Biochemist: Which surface of this Streptomyces DUF3263 domain-containing protein does the 87-residue minibinder cover?

The target is MTLPDPEAGSPPPPAGEPAAVPCEPSVLQTIGIRYVLAVAARNLAPSARDRVIREDLGISPTAYFQLLNALLDSVDSLKVDPVTVYRLRRIRDSRREAREGDTP

The starting binder is MRYTEEELARMSEEELVEAIAAAPPEERRRYARAFNRKLDEKYGLRYRIKPSRPFKRLMAKVEKQAGKVPRLRALLDEVLEERRRAQ

A model of the two together, with the target as the first chain:
């Protein structure tokens, strides 16, 4: 258990307000976010995707998808690549709506 | 098409994302800044989502591997060049 599970729903704002500084992602944050989003956007077969993320970063498919799901709801990801985030959100939301629409 | 700053300020998030997607290269950064300002208005400059533990681990792995892994090296070079051009 090297990775914590993300909590359901949106996290509440921090109790204290952060200083009024620019909320720009760092170089490392930008690279990590672009990497995770780019892998999702390539629509690779599952075995190829899992091989790529293991070879590049040594992360499991479970960890990768937890990261992707969290990033799709992150303001940092919107600042890095809003076009890809919006596209991937539409795909995710369509799948959720299809499941809910099938349930009476 | 090129948008003025006043037009960008009136556009919705979705309209700005579409504008960024269709933007000529010389306008893309300007439109992205307008989108980021709209995010700051919506979420506030004072509000920041705390990085999760998996995200912190991702950053550490990226830092370690970026010089070694061709795909990560390409991203590093791209981001650094973008930051230089923003000066």
């Amino acid at each position: 258990m090297t990775l914590p599970d993300p909590e359901a729903g949106s996290p509440p704002p921090p109790a204290g307000e952060p200083a009024a500084v620019p909320c720009e992602p760092s170089v490392l944050q930008t690279i990590g976010i672009r990497y995770v989003l780019a892998v999702a956007a390539r629509n690779l077969a599952p075995s190829a995707r899992d091989r790529v993320i293991r070879e590049d970063l040594g992360i499991s498919p479970t960890a990768y998808f937890q990261l992707l799901n969290a990033l799709l709801d992150s303001v940092d990801s919107l600042k890095v690549d809003p076009v890809t985030v919006y596209r991937l959100r539409r795909i995710r939301d369509s799948r959720r709506e299809a499941r809910e629409g099938d349930t009476p | 098409m090129r948008y003025t700053e006043e037009e960008l300020a009136r556009m919705s998030e979705e309209e700005l994302v579409e504008a960024i997607a269709a933007a000529p290269p010389e306008e893309r950064r300007r439109y992205a800044r307008a989108f980021n300002r709209k995010l700051d208005e919506k979420y506030g400059l004072r509000y920041r989502i705390k990085p999760s533990r998996p995200f912190k681990r991702l950053m550490a792995k990226v830092e370690k591997q970026a010089g070694k892994v061709p795909r990560l090296r390409a991203l590093l070079d791209e981001v650094l060049e973008e930051r230089r051009r923003a000066q």

Structural biologist: A mostly helical one. Binder helices 4 and 5 cover the target's L28, I31, Y35, L57 and L67, while helices 2 and 3 cover its stretch from V75 to Y86. All structures and binding outcomes here come from computation, not measurement.

Biochemist: Call the best binder so far the reference. How does R46P/Y47N/V69S fare against it?

Structural biologist: About equally, by prediction. Both replaced loop residues, R46 and Y47, only graze the target. S69 keeps valine's contact with target D56 and adds a hydrogen bond, though the binder shifts. We keep the starting design.

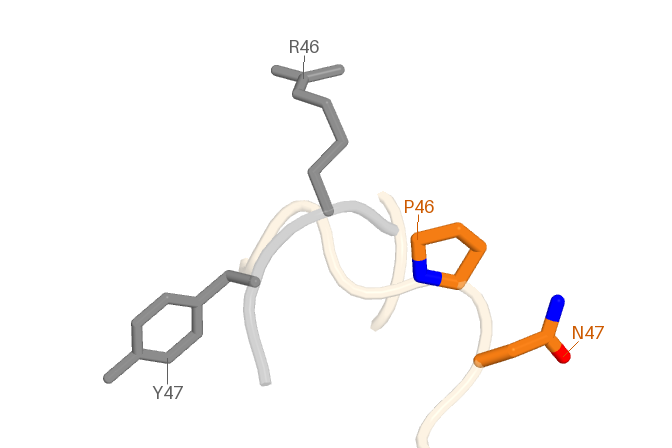
Binder mutations Y47N and R46P, with old side chains gray, new ones orange and no target residue (otherwise blue) near enough to draw. Throughout, dashed lines are the polar contacts of just the one model drawn; the text goes by what most predictions agree on, which may be fewer bonds.

Biochemist: What would you anticipate from I20F/V69Y/E78D?

Structural biologist: Essentially no predicted change. F20 rests on target V83 as isoleucine does, and Y69 reaches target E55 as well as D56. The shorter D78 loses the salt bridge to target R34, perhaps offset by new contacts with target V75.

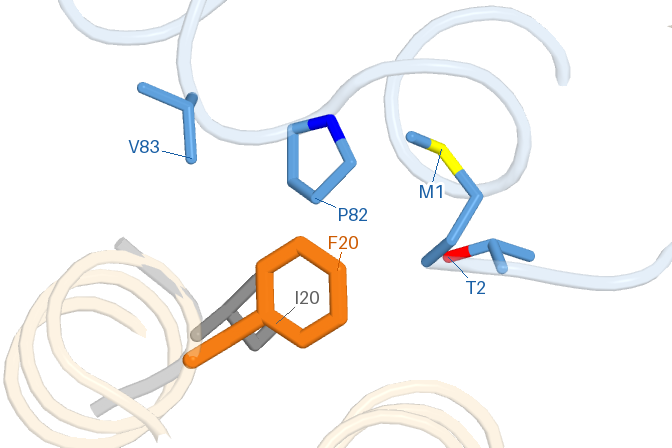
I20F beside target P82 and V83.

Biochemist: Does E14I/R46N/E78K/L80A strengthen binding?

Structural biologist: No, predicted binding weakens greatly. I14 still lies against target Y86, but K78 swaps the salt bridge with target R34 for a like charge, and little A80 loses target V27. Either could contribute.

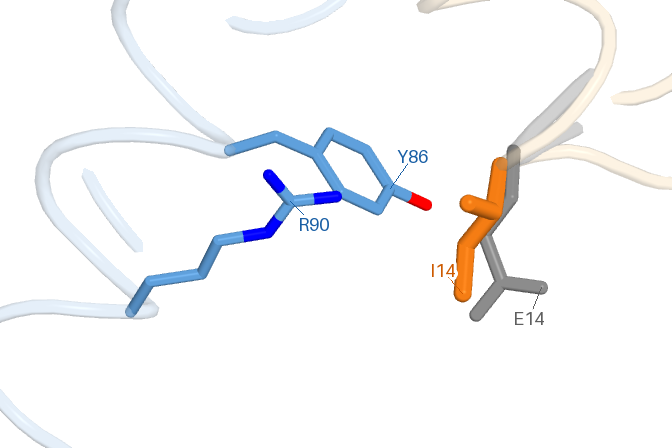
E14I beside target Y86 and R90.

Biochemist: How does R46N/R48F/P54F/M59T compare?

Structural biologist: It is predicted to fare about equally. In helix 4, F54 adds target Q66 to proline's contact with L67, and T59 keeps target L28 and Q29. N46 and F48 offer little contact, like the arginines they replace.

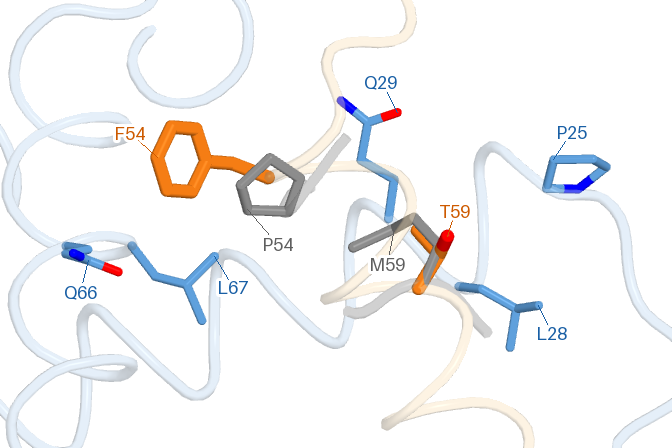
P54F and M59T near target L28, Q29, Q66 and L67.

Biochemist: What do you expect of F35Y/L45I/L58D?

Structural biologist: A decline in predicted binding. Binder L58 sits against target G32 and L67; aspartate keeps only L67 and puts a charge on a greasy surface, which is probably costly. Y35 loses target L78, I45 remains peripheral, and the binder shifts.

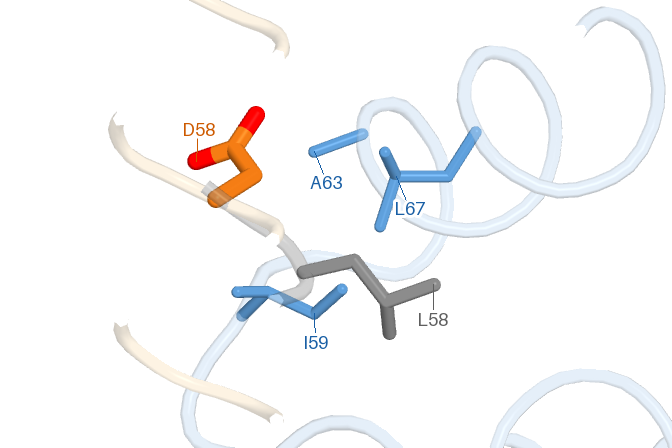
L58D near target I59, A63 and L67.

Biochemist: Does E18N/R57S/V62T/L72A bind more strongly?

Structural biologist: No, it is predicted to be far weaker, with no reliable placement. In the reference, V62 covers target I31, and L72 covers target Y35 and L57. A polar threonine and a small alanine plausibly undermine that packing; the other two positions make little contact.

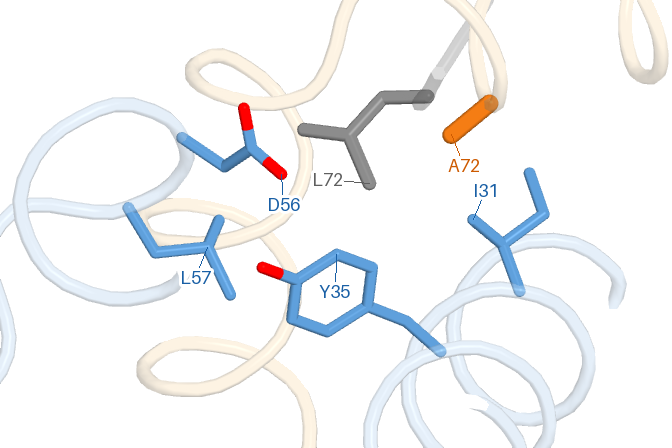
L72A, overlaid on the earlier pose, near target I31, Y35, D56 and L57.

Biochemist: How does P54S/L58K/V69I fare?

Structural biologist: Worse, in the prediction. S54 lets go of target L67, while I69 keeps target D56. K58 hydrogen-bonds to target Q66 but leaves G32, suggesting that a polar contact poorly replaces leucine's fit.

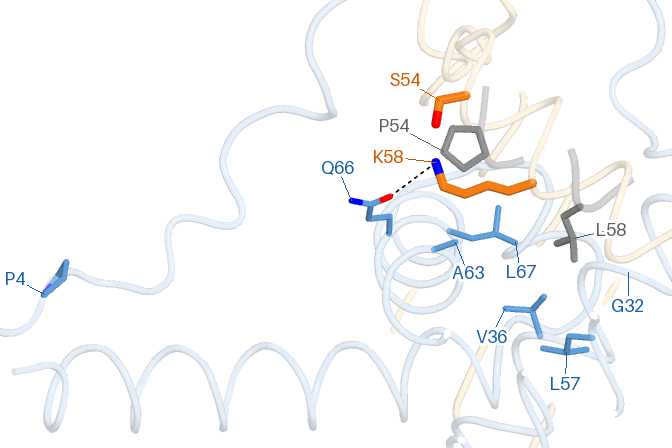
L58K and P54S near target G32, A63, Q66 and L67.

Biochemist: What would L58S/R71N/L76H do?

Structural biologist: I expect a steep decline, and the model finds no convincing arrangement. It replaces the leucines covering target G32, L67 and I31 with polar residues, and removes the arginine paired with target D56. Their separate costs are unknown.

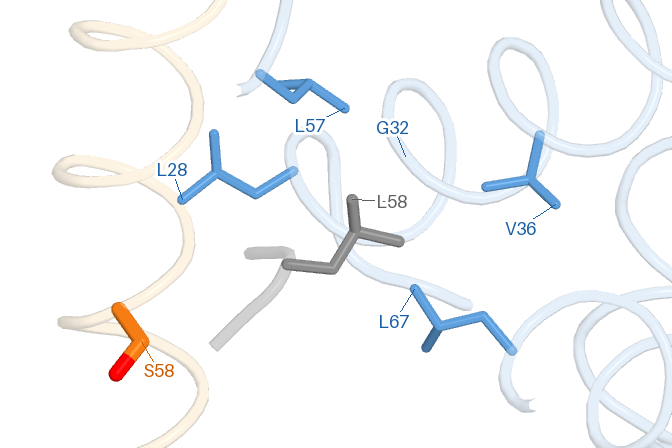
L58S, overlaid on the earlier pose, near target L28, G32 and L67.

Biochemist: Is binding stronger with R46P/Y47N/P54K/V79I?

Structural biologist: No, predicted binding weakens. K54 trades packing on target L67 for a hydrogen bond to Q66, and I79 trades target V27 for I31. The loop pair also appears in the neutral first design, so I suspect these two helix mutations.

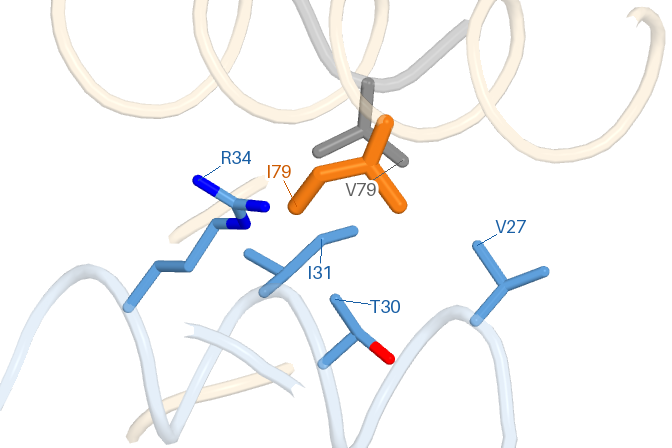
V79I among target V27, T30, I31 and R34.

Biochemist: How does F55W/R57K/K61N compare?

Structural biologist: It is predicted to fare better, and becomes the reference. N61 hydrogen-bonds to the backbone of target L57 and G58, where lysine only packed nearby, and K57 gains target I59. W55 keeps target Q29 and L67 but loses I33 and L71. The binder's Y47 also forms backbone hydrogen bonds with target S74 and V75. These bonds may explain the gain, but no single mutation can be credited.

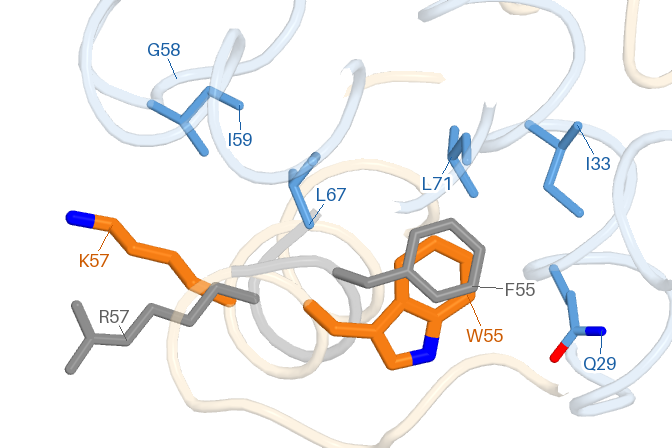
F55W and R57K near target Q29, I33, I59 and L67.

Biochemist: What do you anticipate from I49D/P54F/Q65H/V79S?

Structural biologist: A large predicted decline. Binder I49 packs against target I33, L71 and D76; aspartate gains hydrogen bonds but abandons the first two and sits near D76's like charge. S79 only skims the surface that valine covers, F54 leaves target L67, and H65 loses a bond to target E55. Lost nonpolar packing seems a likely cause.

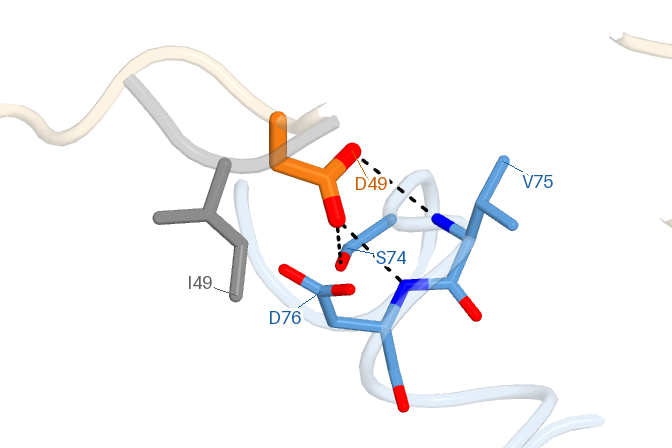
I49D beside target S74, V75 and D76.

Biochemist: Does V17G/Y47W/E78D give stronger binding?

Structural biologist: No, computed binding is much weaker. Glycine removes the side chain nestled against target P82, V83 and Y86. W47 keeps the backbone bond to target V75 but not S74, and D78 again gives up target R34. Since E78D appears in an earlier neutral design, I lean toward V17G as the larger cost.

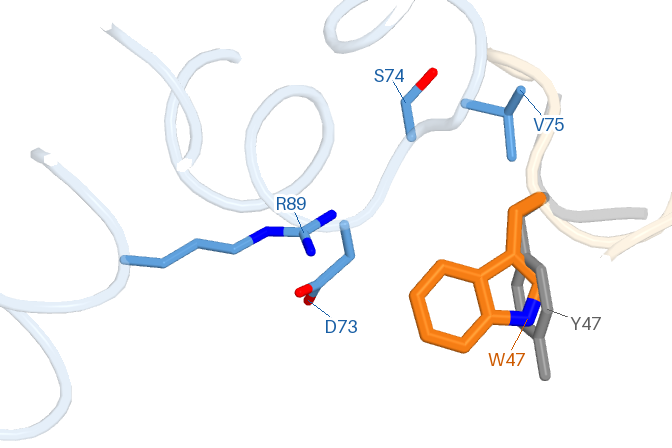
Y47W near target D73, S74 and V75.

Biochemist: How does D40W/R48Y/N61Y/L75P fare?

Structural biologist: Far worse by prediction, with no dependable binding geometry. It removes side chains that form salt bridges to target K79 and D76, and the asparagine bonded to the target's backbone. Proline may also disrupt helix 5, where L75 covers target I31, R34 and Y35.

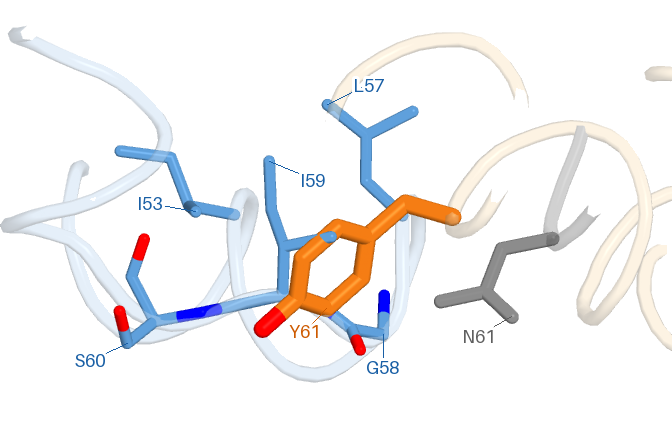
N61Y, overlaid on the earlier pose, near target L57, G58 and I59.

Biochemist: What would you expect from Y47L/L58K/L80F?

Structural biologist: A sharp predicted decline, again without a trustworthy placement. In the reference, Y47 lies against target V75 and L80 against target V27. Lysine replaces the leucine on target G32, L57 and L67, and every design with a polar residue there scores worse, though always alongside other mutations.

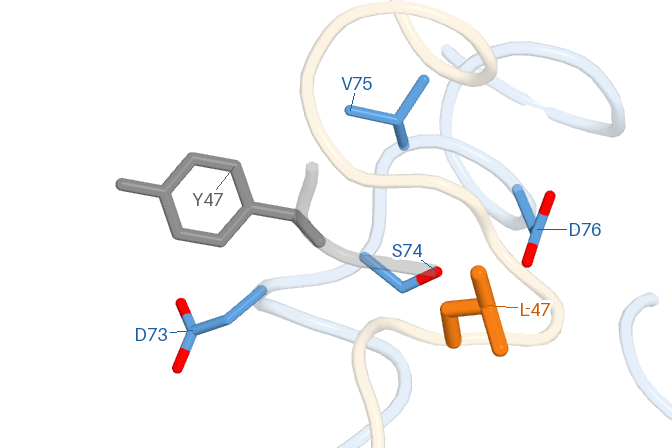
Y47L, overlaid on the earlier pose, near target S74, V75 and D76.

Biochemist: Does L39F/L76K/R83L strengthen binding?

Structural biologist: No, predicted binding falls greatly. F39 keeps target V75 and L78 and adds K79. K76 still touches target I31, but probably brings its charge too near that nonpolar side chain. L83 loses arginine's hydrogen bond to target S26 and most of its contact with V27.

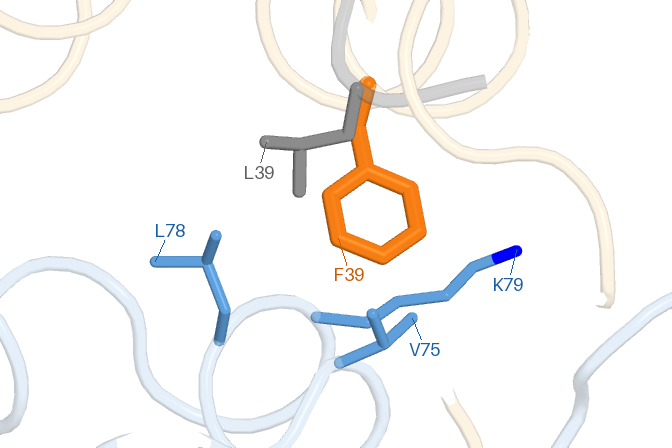
L39F against target V75, L78 and K79.

Biochemist: How does E27D/A32R/Y47N/Q65K compare?

Structural biologist: It fares better in the prediction and is carried forward. Unlike alanine, R32 reaches the target, hydrogen-bonding to the backbone of K79 and V80 despite the like charge of nearby R34. K65 trades a bond to target E55 for packing on L57. N47 keeps the loop's backbone bonds, D27 makes no lasting contact, and binder R71 regains its salt bridge to target D56. The new reach of R32 is a plausible, unisolated contributor.

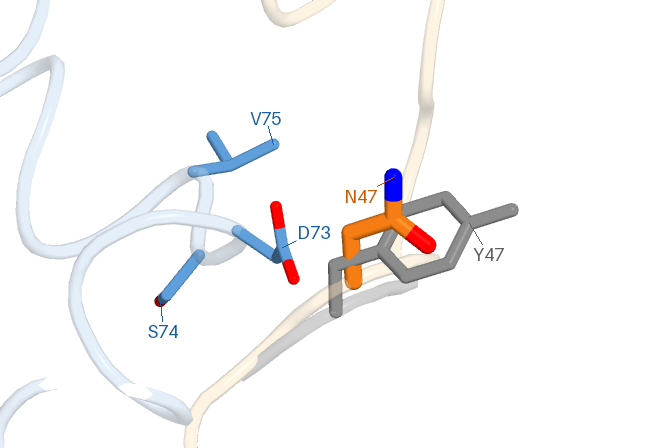
Y47N beside target D73, S74 and V75.

Biochemist: Which design is best overall?

Structural biologist: That last one, combining F55W/R57K/K61N with E27D/A32R/Y47N/Q65K. It is predicted to bind far better than the start, with a confidently modelled interface.

Its sequence is MRYTEEELARMSEEELVEAIAAAPPEDRRRYRRAFNRKLDEKYGLRNRIKPSRPWKKLMANVEKKAGKVPRLRALLDEVLEERRRAQ

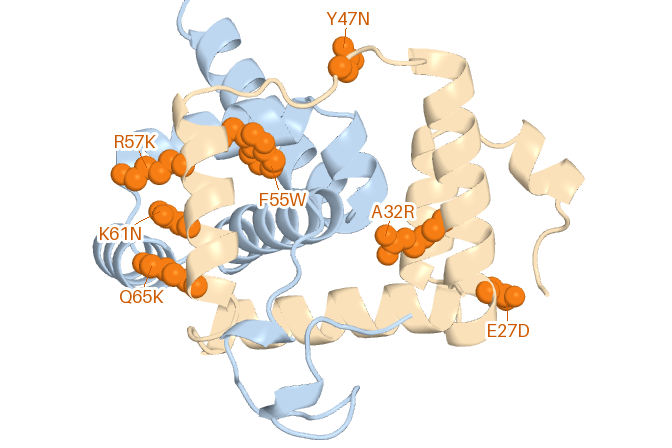
The final complex, with the target pale blue, the binder pale orange and side chains differing from the start as orange spheres.

Biochemist: So what does this target want from a binder?

Structural biologist: The predictions favor nonpolar side chains over its greasy patches: binder L58 on target G32, L57 and L67; V62, L72, L75, L76 and V79 along target V27, I31 and Y35; I49 on target I33 and L71; and V17, F35 and L39 across target L78, P82 and V83.

Around these, they favor binder R32, N61 and the backbone of residue 47 bonding to the target's backbone. The best design also pairs binder D40, R48, R71 and R83 with target K79, D76, D56 and E24, respectively, and binder E78 and E82 with target R34. Binder position 69 appears tolerant. With the caveat that mutations always come in groups, the predictions argue against shrinking the nonpolar anchors, making them polar or charged, or putting proline in the middle of helix 5.